# Antibody designs against bacterial polyribonucleotide nucleotidyltransferase

The target was bacterial polyribonucleotide nucleotidyltransferase, in the segment shown: MDFGACVEILPGTEGLLHISQIAEERIANVTDVLKEGDELAVKVIEVDKTGRIRLSRKEVLIAQKAAKS

The starting antibody Fv, numbered sequentially along each chain, was: VH: QVQLLESGGKLVKPGGSLRLSCAASGFTFSKYSMIWIRQAPGKGLEWISYIRYDGGKKIYADSLMGRFTISRDNAKNSLYLQMNSLRTEDTAVYYCAREDPVTVSGDSSSGAYQHWGQGTLVTVSS VL: DIVMTQSPLSLPVTPGEPASISCRSSQSLENSKEITYLEWYLQKPGQSPQLLIYLLAIRASGVPDRFSGSGSGTDFTLKISRVEAEDAGVYYCMQSLQAPNTFGGGTKVEIK

The two are predicted to dock like this:
Amino acid sequence: MDFGACVEILPGTEGLLHISQIAEERIANVTDVLKEGDELAVKVIEVDKTGRIRLSRKEVLIAQKAAKS
Amino acid sequence: QVQLLESGGKLVKPGGSLRLSCAASGFTFSKYSMIWIRQAPGKGLEWISYIRYDGGKKIYADSLMGRFTISRDNAKNSLYLQMNSLRTEDTAVYYCAREDPVTVSGDSSSGAYQHWGQGTLVTVSS
Amino acid sequence: DIVMTQSPLSLPVTPGEPASISCRSSQSLENSKEITYLEWYLQKPGQSPQLLIYLLAIRASGVPDRFSGSGSGTDFTLKISRVEAEDAGVYYCMQSLQAPNTFGGGTKVEIK
């Protein structure tokens, strides 16, 4: 998973969490930040024309940070 | 189109039992965890029970004192709430709701409920 | 259980004016990854509740951008920048950090 993580959002249904969408800061390796079984808060940002679900943790982090004083 | 329809609400006497149903359509029911929420007349919302998509995890509000049992039949696209030892304070509209995935952990429930039924009224009175 | 307390209980608002609803939790709603688990729901008269905001600040699909959530720790606010007549109803906060989840007592928003 060098370019991101496949995340099971529902049983038998996966979305792609691209490495650029994992955190606000640049990360070198997916496994430095994410472990199998981690609880992740994500947002669906796109369902492409092939039906692939694209996810963002970065957008969740940005929204949370902006909402805190 | 996602639809949830509760049924089974009626007048029952204190100490009685009642089983509520929630019929699901427009989505793959067996992939989604489900929630029961109730609202006493003129009062606020109360989260009461959760069941995981596979039926393997169930959670209840402490206020139920072990009197209710949540269950599901994925072959029938149906969610159930068995209510026993009913009390007047259980009088409420009972809603079923679908948990939408915003947390991708196997053990965590989400607070995002985009889809609710219209509710079914349970009245517990002498 | 986490207790959720809302204020005010009732909020009369003139159309076009801003509205602000407060919600307070008995303990922090932030998990170990610094994500805050708070939702806002609206129940319009005669209707089932509808989701407005999840994860503190993310608007649900179809919710206008005049609704915004903010706060941290144990103090949270829902703001409506310009109230419209269709915004009338009872607003509930809910914590989803730990099950059993818990709702606030509600804030009734009335037009005029």

All structures and binding effects here came from computation, and none was measured.

## Heavy CDR3 and the target loop around Glu39

The first design made the substitution T103N in heavy CDR3, where threonine had packed against target Glu39. Predicted affinity was higher, and this design became the reference. Asparagine also reached target Leu40 and hydrogen-bonded to the backbone of Ala41, so its amide probably helped to anchor the loop.

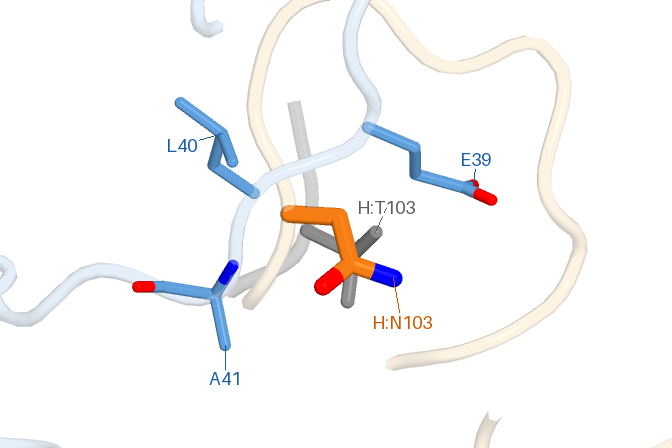
Heavy T103N beside target Glu39, Leu40 and Ala41, with the old side chain gray, the new one orange and the target blue. Here and below, any dashes link polar atoms that lie close in one sampled model; only those that persist from model to model count as bonds in the text.

Heavy N103M then replaced that amide with a flexible, nonpolar side chain. The calculation disfavored it. Methionine still lay against target Glu39 and Leu40 but could not supply the hydrogen bond to Ala41, suggesting that packing alone was not enough here.

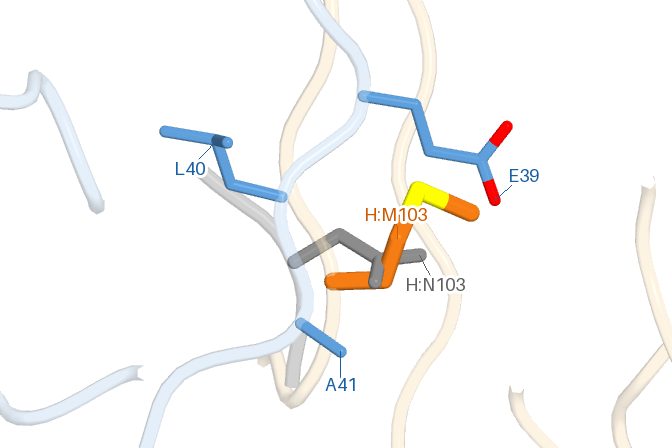
Heavy N103M beside target Glu39, Leu40 and Ala41.

The next design combined heavy V102I and S105R. Valine had formed a backbone-to-backbone hydrogen bond with target Val42, and serine had rested on target Gly37. The pair came out ahead in the prediction and was carried forward. Isoleucine kept the backbone bond, while arginine reached target Val7 and hydrogen-bonded to the backbone of Lys35. Light Lys33 also formed a salt bridge with target Asp38. Arginine's reach may have helped, but neither substitution was tested alone.

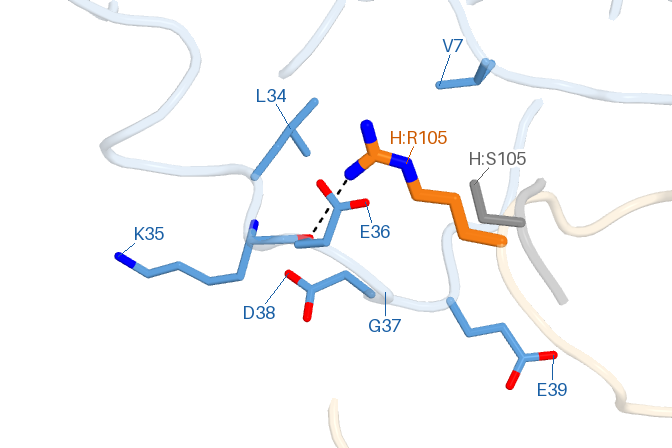
Heavy S105R with target Val7 and the stretch from Leu34 to Glu39.

Heavy R105S undid that arginine, together with heavy K31S in CDR1, where lysine had hydrogen-bonded to target Thr13. Predicted affinity was lower. Heavy Ser31 only grazed target Leu10 and Pro11, and heavy Ser105 settled on target Gly37 and Asp38, bonding to the latter's backbone. Both long, basic side chains had lost their partners, and either loss could have been responsible.

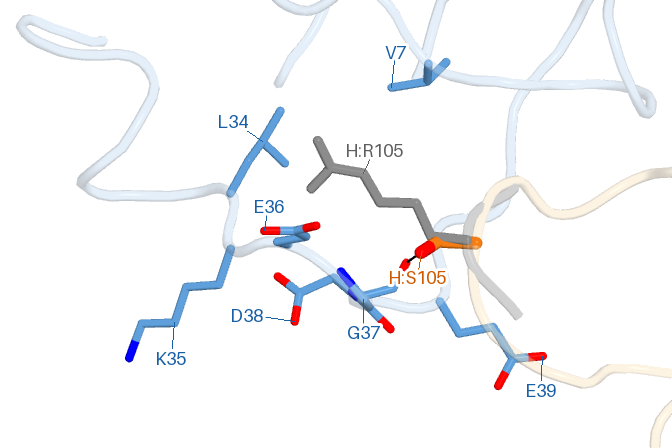
Heavy R105S with target Val7 and residues Leu34 to Glu39.

## Light CDR2 and the heavy-chain loops

In light CDR2, I58E changed an isoleucine that had packed against Lys43 on a target strand and Val60 on the target helix. This design came out behind in the prediction. Glutamate formed a salt bridge with Lys43 but lost Val60. An exposed ion pair competes with water, and this one probably did not repay the lost hydrophobic contact.

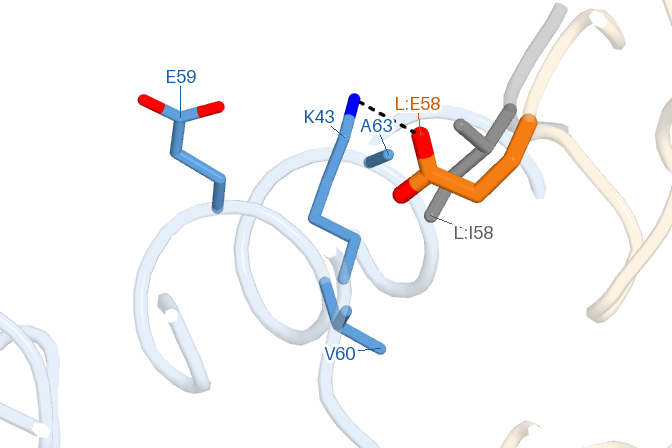
Light I58E near target Lys43, Glu59, Val60 and Ala63.

Heavy N103S shortened the asparagine, which in the reference touched target Glu39 and Leu40 and hydrogen-bonded to Glu39 and the Ala41 backbone. The calculation strongly disfavored it. Serine held only Glu39, and neighboring heavy Val104 lost its contact with target Val42. Serine seemed too small to engage the rest of the loop.

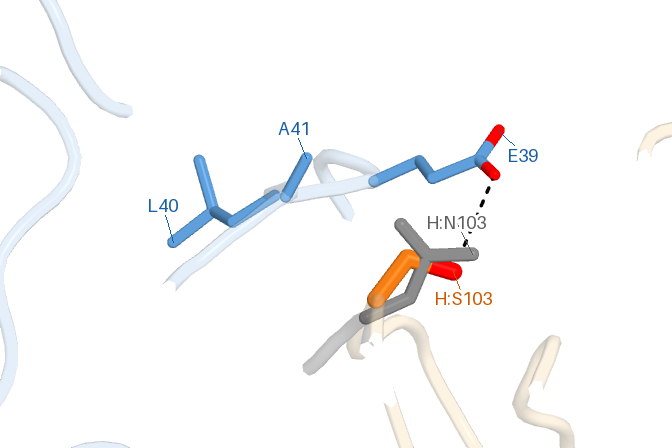
Heavy N103S beside target Glu39, Leu40 and Ala41.

Heavy Y53F and S110R were tried together. The CDR2 tyrosine had packed on target Pro11, whereas the CDR3 serine had no steady partner. The calculation favored the pair, which entered the reference. Phenylalanine kept the Pro11 contact without a hydroxyl, and arginine added a salt bridge to target Glu39. That charge pairing was a plausible source of the gain, although the two effects were not separated.

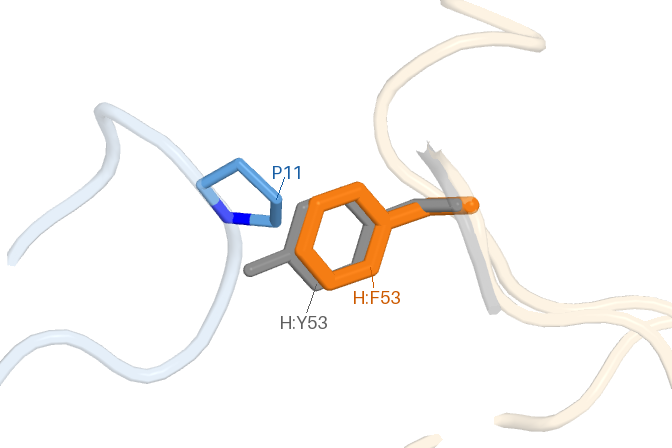
Heavy Y53F against target Pro11.

Heavy G106I put a branched side chain on a CDR3 glycine that had only brushed target Glu39. Predicted affinity was much lower. Isoleucine packed along target Glu8, Ile9, Leu10 and Pro11, but heavy Val104 lost target Ile9. Glycine permits backbone shapes that other residues resist, so the new contacts may have come at the cost of distorting the loop.

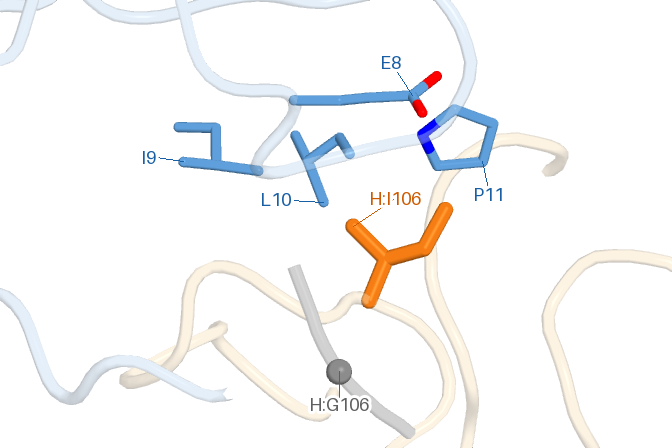
Heavy G106I near target Glu8 to Pro11, with the old binder laid onto the new pose.

Another design paired heavy G106D with heavy I102Y, changing the same glycine and the isoleucine whose backbone bonded to target Val42. It fell far behind in the prediction. Tyrosine retained that bond, but aspartate sat close to the like charge of target Glu39. Heavy Pro101 and Val104 both lost target Ile9, and heavy Asn103 lost target Leu40. Repulsion and a disturbed loop could both have contributed.

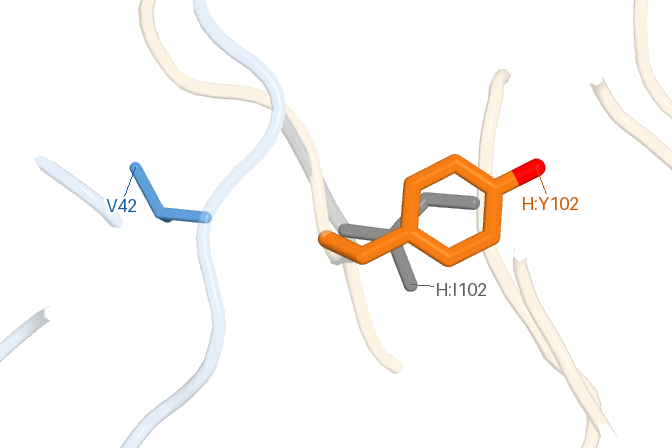
Heavy I102Y beside target Val42.

Heavy F53Y restored the hydroxyl on the ring against target Pro11, while heavy R110Q removed the charge paired with target Glu39. This combination was expected to hurt greatly. Tyrosine still packed on Pro11, but glutamine scarcely reached Glu39, and heavy Asn103 let go of it too. Backbone-directed hydrogen bonds gained elsewhere did not compensate. The weakened hold on Glu39 was the likelier cause, though the ring had changed as well.

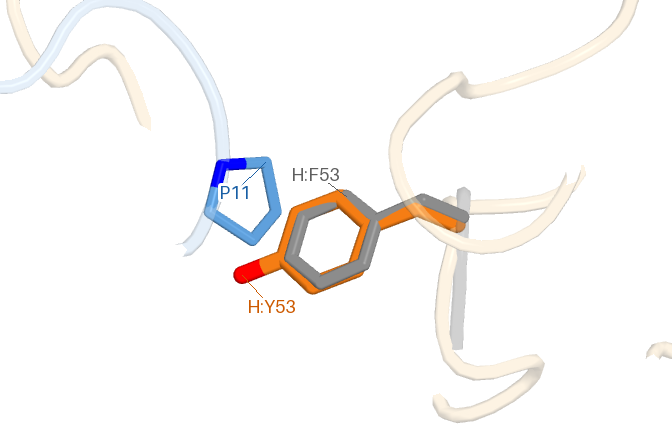
Heavy F53Y against target Pro11.

Heavy I102Y was then tested alone, at the position bonded to the backbone of target Val42. Predicted affinity was lower. The bond survived, but heavy Pro101 again lost target Ile9 and heavy Asn103 lost target Leu40, suggesting that the bulky ring displaced its neighbors. The larger drop in the earlier pair implied an additional cost from G106D.

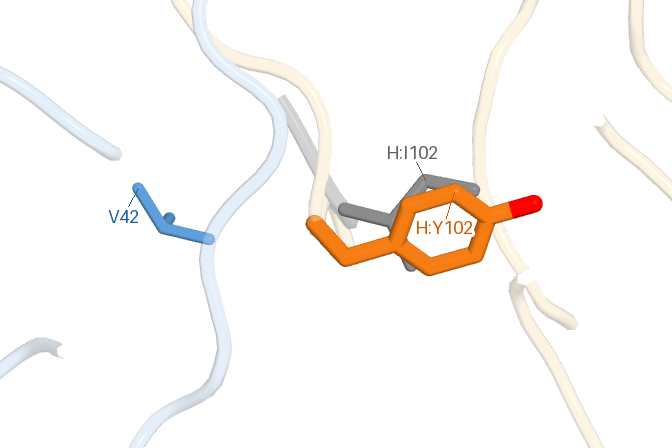
Heavy I102Y, as a single substitution, beside target Val42.

## The CDR1 loops and the center of the interface

Heavy Y32S and light L55T made up the next design. The tyrosine had packed on target Leu10, and the leucine on target Ala41 and Val60, with its backbone bonded to Gln64. The calculation strongly disfavored the pair. Serine had no steady contact, and threonine kept only the backbone bond. Hydrophobic packing had been removed in two places, and new hydrogen bonds from heavy CDR3 apparently could not replace it.

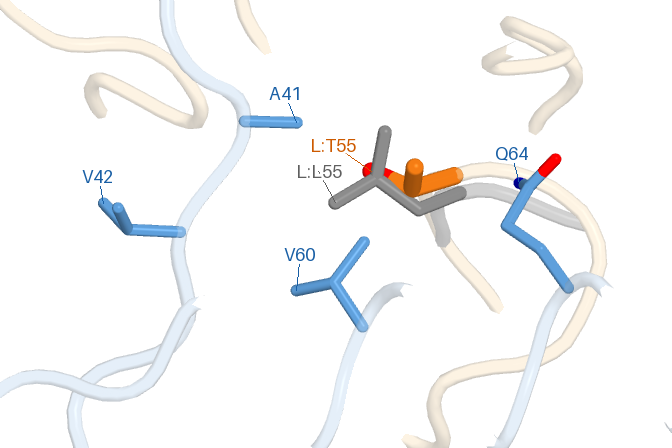
Light L55T near target Ala41, Val42, Val60 and Gln64.

Heavy N103T returned to the starting residue. By now the asparagine touched target Glu39 and Leu40 and hydrogen-bonded to Glu39, but no longer to Ala41. Predicted affinity was higher, and threonine was carried forward. It kept those contacts and also packed on Ala41, a fuller fit than it had at the start. The preference had reversed since the first design, probably because the intervening substitutions had changed how the loop sat.

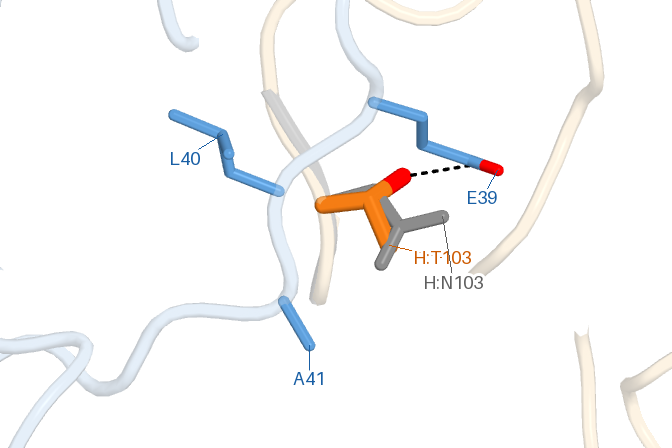
Heavy N103T beside target Glu39, Leu40 and Ala41.

Heavy Y32T changed only the CDR1 tyrosine lying on target Leu10. It came out far behind in the prediction. Threonine found no steady partner, heavy Lys31 lost its bond to target Thr13, and heavy Pro101 and Thr103 lost contacts too. The ring therefore seemed both to cover Leu10 and to steady the surrounding interface, consistent with the earlier design containing Y32S.

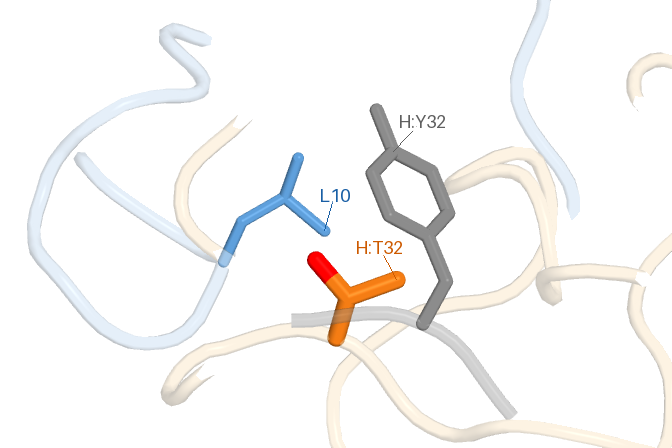
Heavy Y32T near target Leu10.

Heavy R105S was next combined with light T36D. Arginine had packed on target Val7, and the light CDR1 threonine had bonded through its backbone to target Gln64. The pair was expected to hurt. Aspartate kept that bond and added a salt bridge to target Lys68, while serine only skimmed target Glu8, Asp38 and Glu39. Both designs that removed heavy Arg105 had now fallen behind, hinting at its value, though each carried a second substitution.

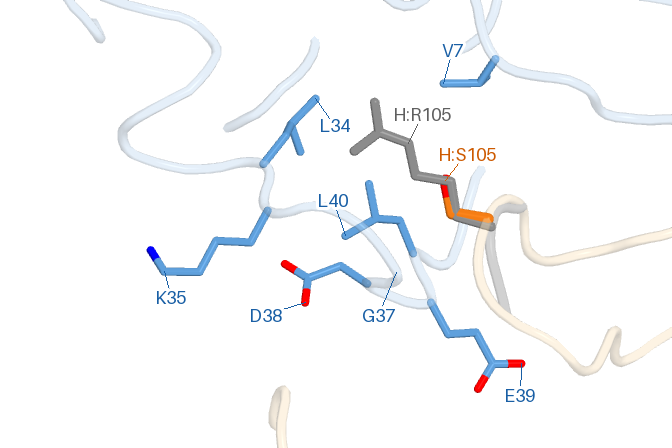
Heavy R105S near target Val7, Asp38 and Glu39.

Heavy V104P came with light I35Y. Valine had nestled among target Val7, Ile9, Leu40 and Val42, sharing a backbone hydrogen bond with Leu40, and isoleucine had touched target Ala41. The calculation strongly disfavored this design and could not place it reliably on the target, so its contacts were uncertain. Proline lacks a backbone NH and may have broken the pairing with Leu40, but crowding by tyrosine was also possible.

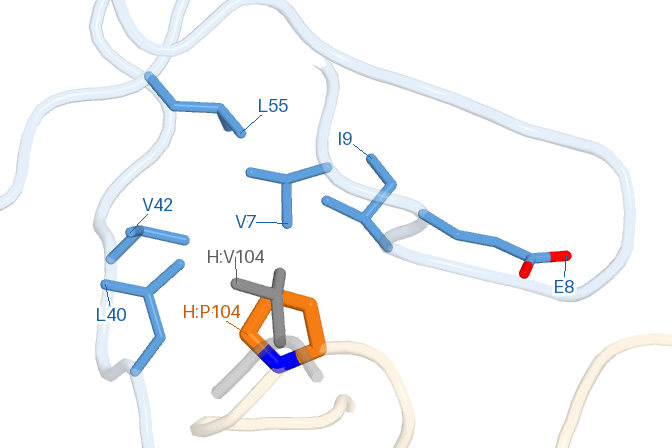
Heavy V104P with target Val7, Ile9, Leu40 and Val42.

Heavy T103R replaced the threonine that hydrogen-bonded to target Glu39 and packed along Glu39, Leu40 and Ala41. Predicted affinity was lower. Arginine made a salt bridge with Glu39 but gave up Leu40 and Ala41. With heavy Arg110 already paired to that glutamate in the reference, another positive charge was probably worth less than a close fit.

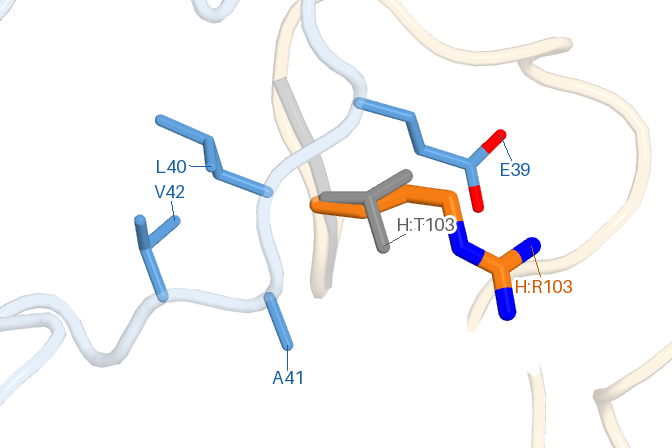
Heavy T103R beside target Glu39 to Val42.

Light Y37N changed a CDR1 tyrosine that made only glancing contact with target Glu39 and Ala41. It came out far behind in the prediction. Asparagine had no steady target contact, while heavy Pro101 lost target Ile9, heavy Thr103 its bond to Glu39, and heavy Val104 its packing on Val42. The tyrosine's own contacts did not explain so large an effect; it may have been supporting heavy CDR3.

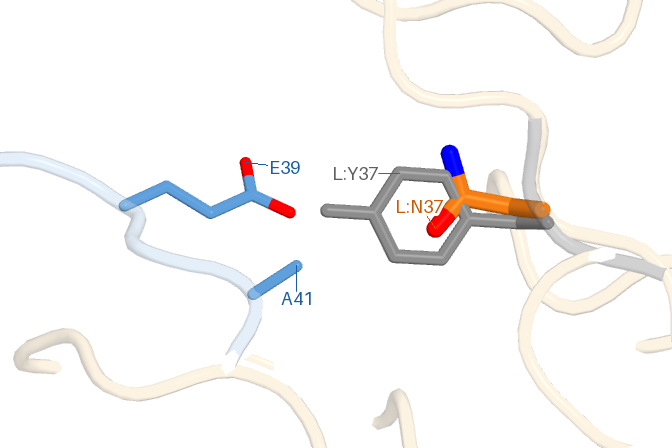
Light Y37N near target Glu39 and Ala41.

## The whole interface

The best design carried heavy Y53F, V102I, S105R and S110R, with threonine back at heavy position 103 and the light chain unchanged. Its predicted affinity was much higher than that of the start, and its interface was modelled with confidence.

Its sequence was: VH: QVQLLESGGKLVKPGGSLRLSCAASGFTFSKYSMIWIRQAPGKGLEWISYIRFDGGKKIYADSLMGRFTISRDNAKNSLYLQMNSLRTEDTAVYYCAREDPITVRGDSSRGAYQHWGQGTLVTVSS VL: DIVMTQSPLSLPVTPGEPASISCRSSQSLENSKEITYLEWYLQKPGQSPQLLIYLLAIRASGVPDRFSGSGSGTDFTLKISRVEAEDAGVYYCMQSLQAPNTFGGGTKVEIK

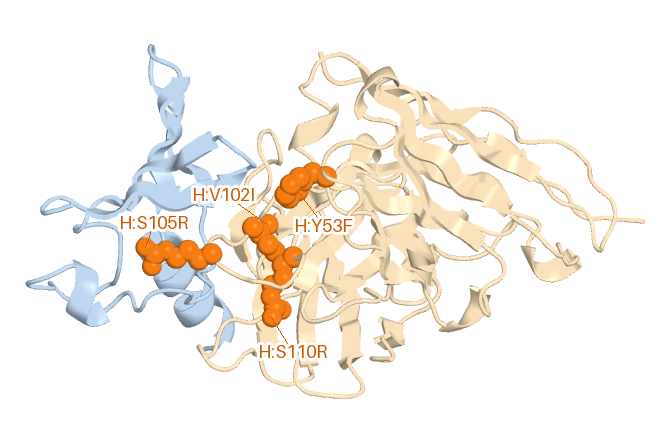
The final complex, with the target pale blue, the binder pale orange and the side chains that differ from the start as orange spheres.

The predictions favored a heavy CDR3 that paired its backbone with target Leu40 and Val42, with heavy Val104 among the nonpolar side chains of target Val7, Ile9, Leu40 and Val42. Around this core, they favored a branched aliphatic residue at heavy 102 and glycine at heavy 106. Heavy 103 did best with a compact polar residue, threonine in the final setting, that both hydrogen-bonded and packed along the target loop. Arginines at heavy 105 and 110, reaching target Val7 and Glu39 respectively, belonged to favored pairs of substitutions.

At the edges, the calculation favored aromatic rings at heavy 32 and 53 against target Leu10 and Pro11, tyrosine at light 37, and hydrophobic contact with target Val60 from light Ile58 and perhaps Leu55. It argued against shrinking heavy Tyr32 or light Tyr37, putting a ring at heavy 102, adding bulk or negative charge at heavy 106, and probably proline at heavy 104. Designs that traded close packing for a new salt bridge consistently had lower predicted affinity.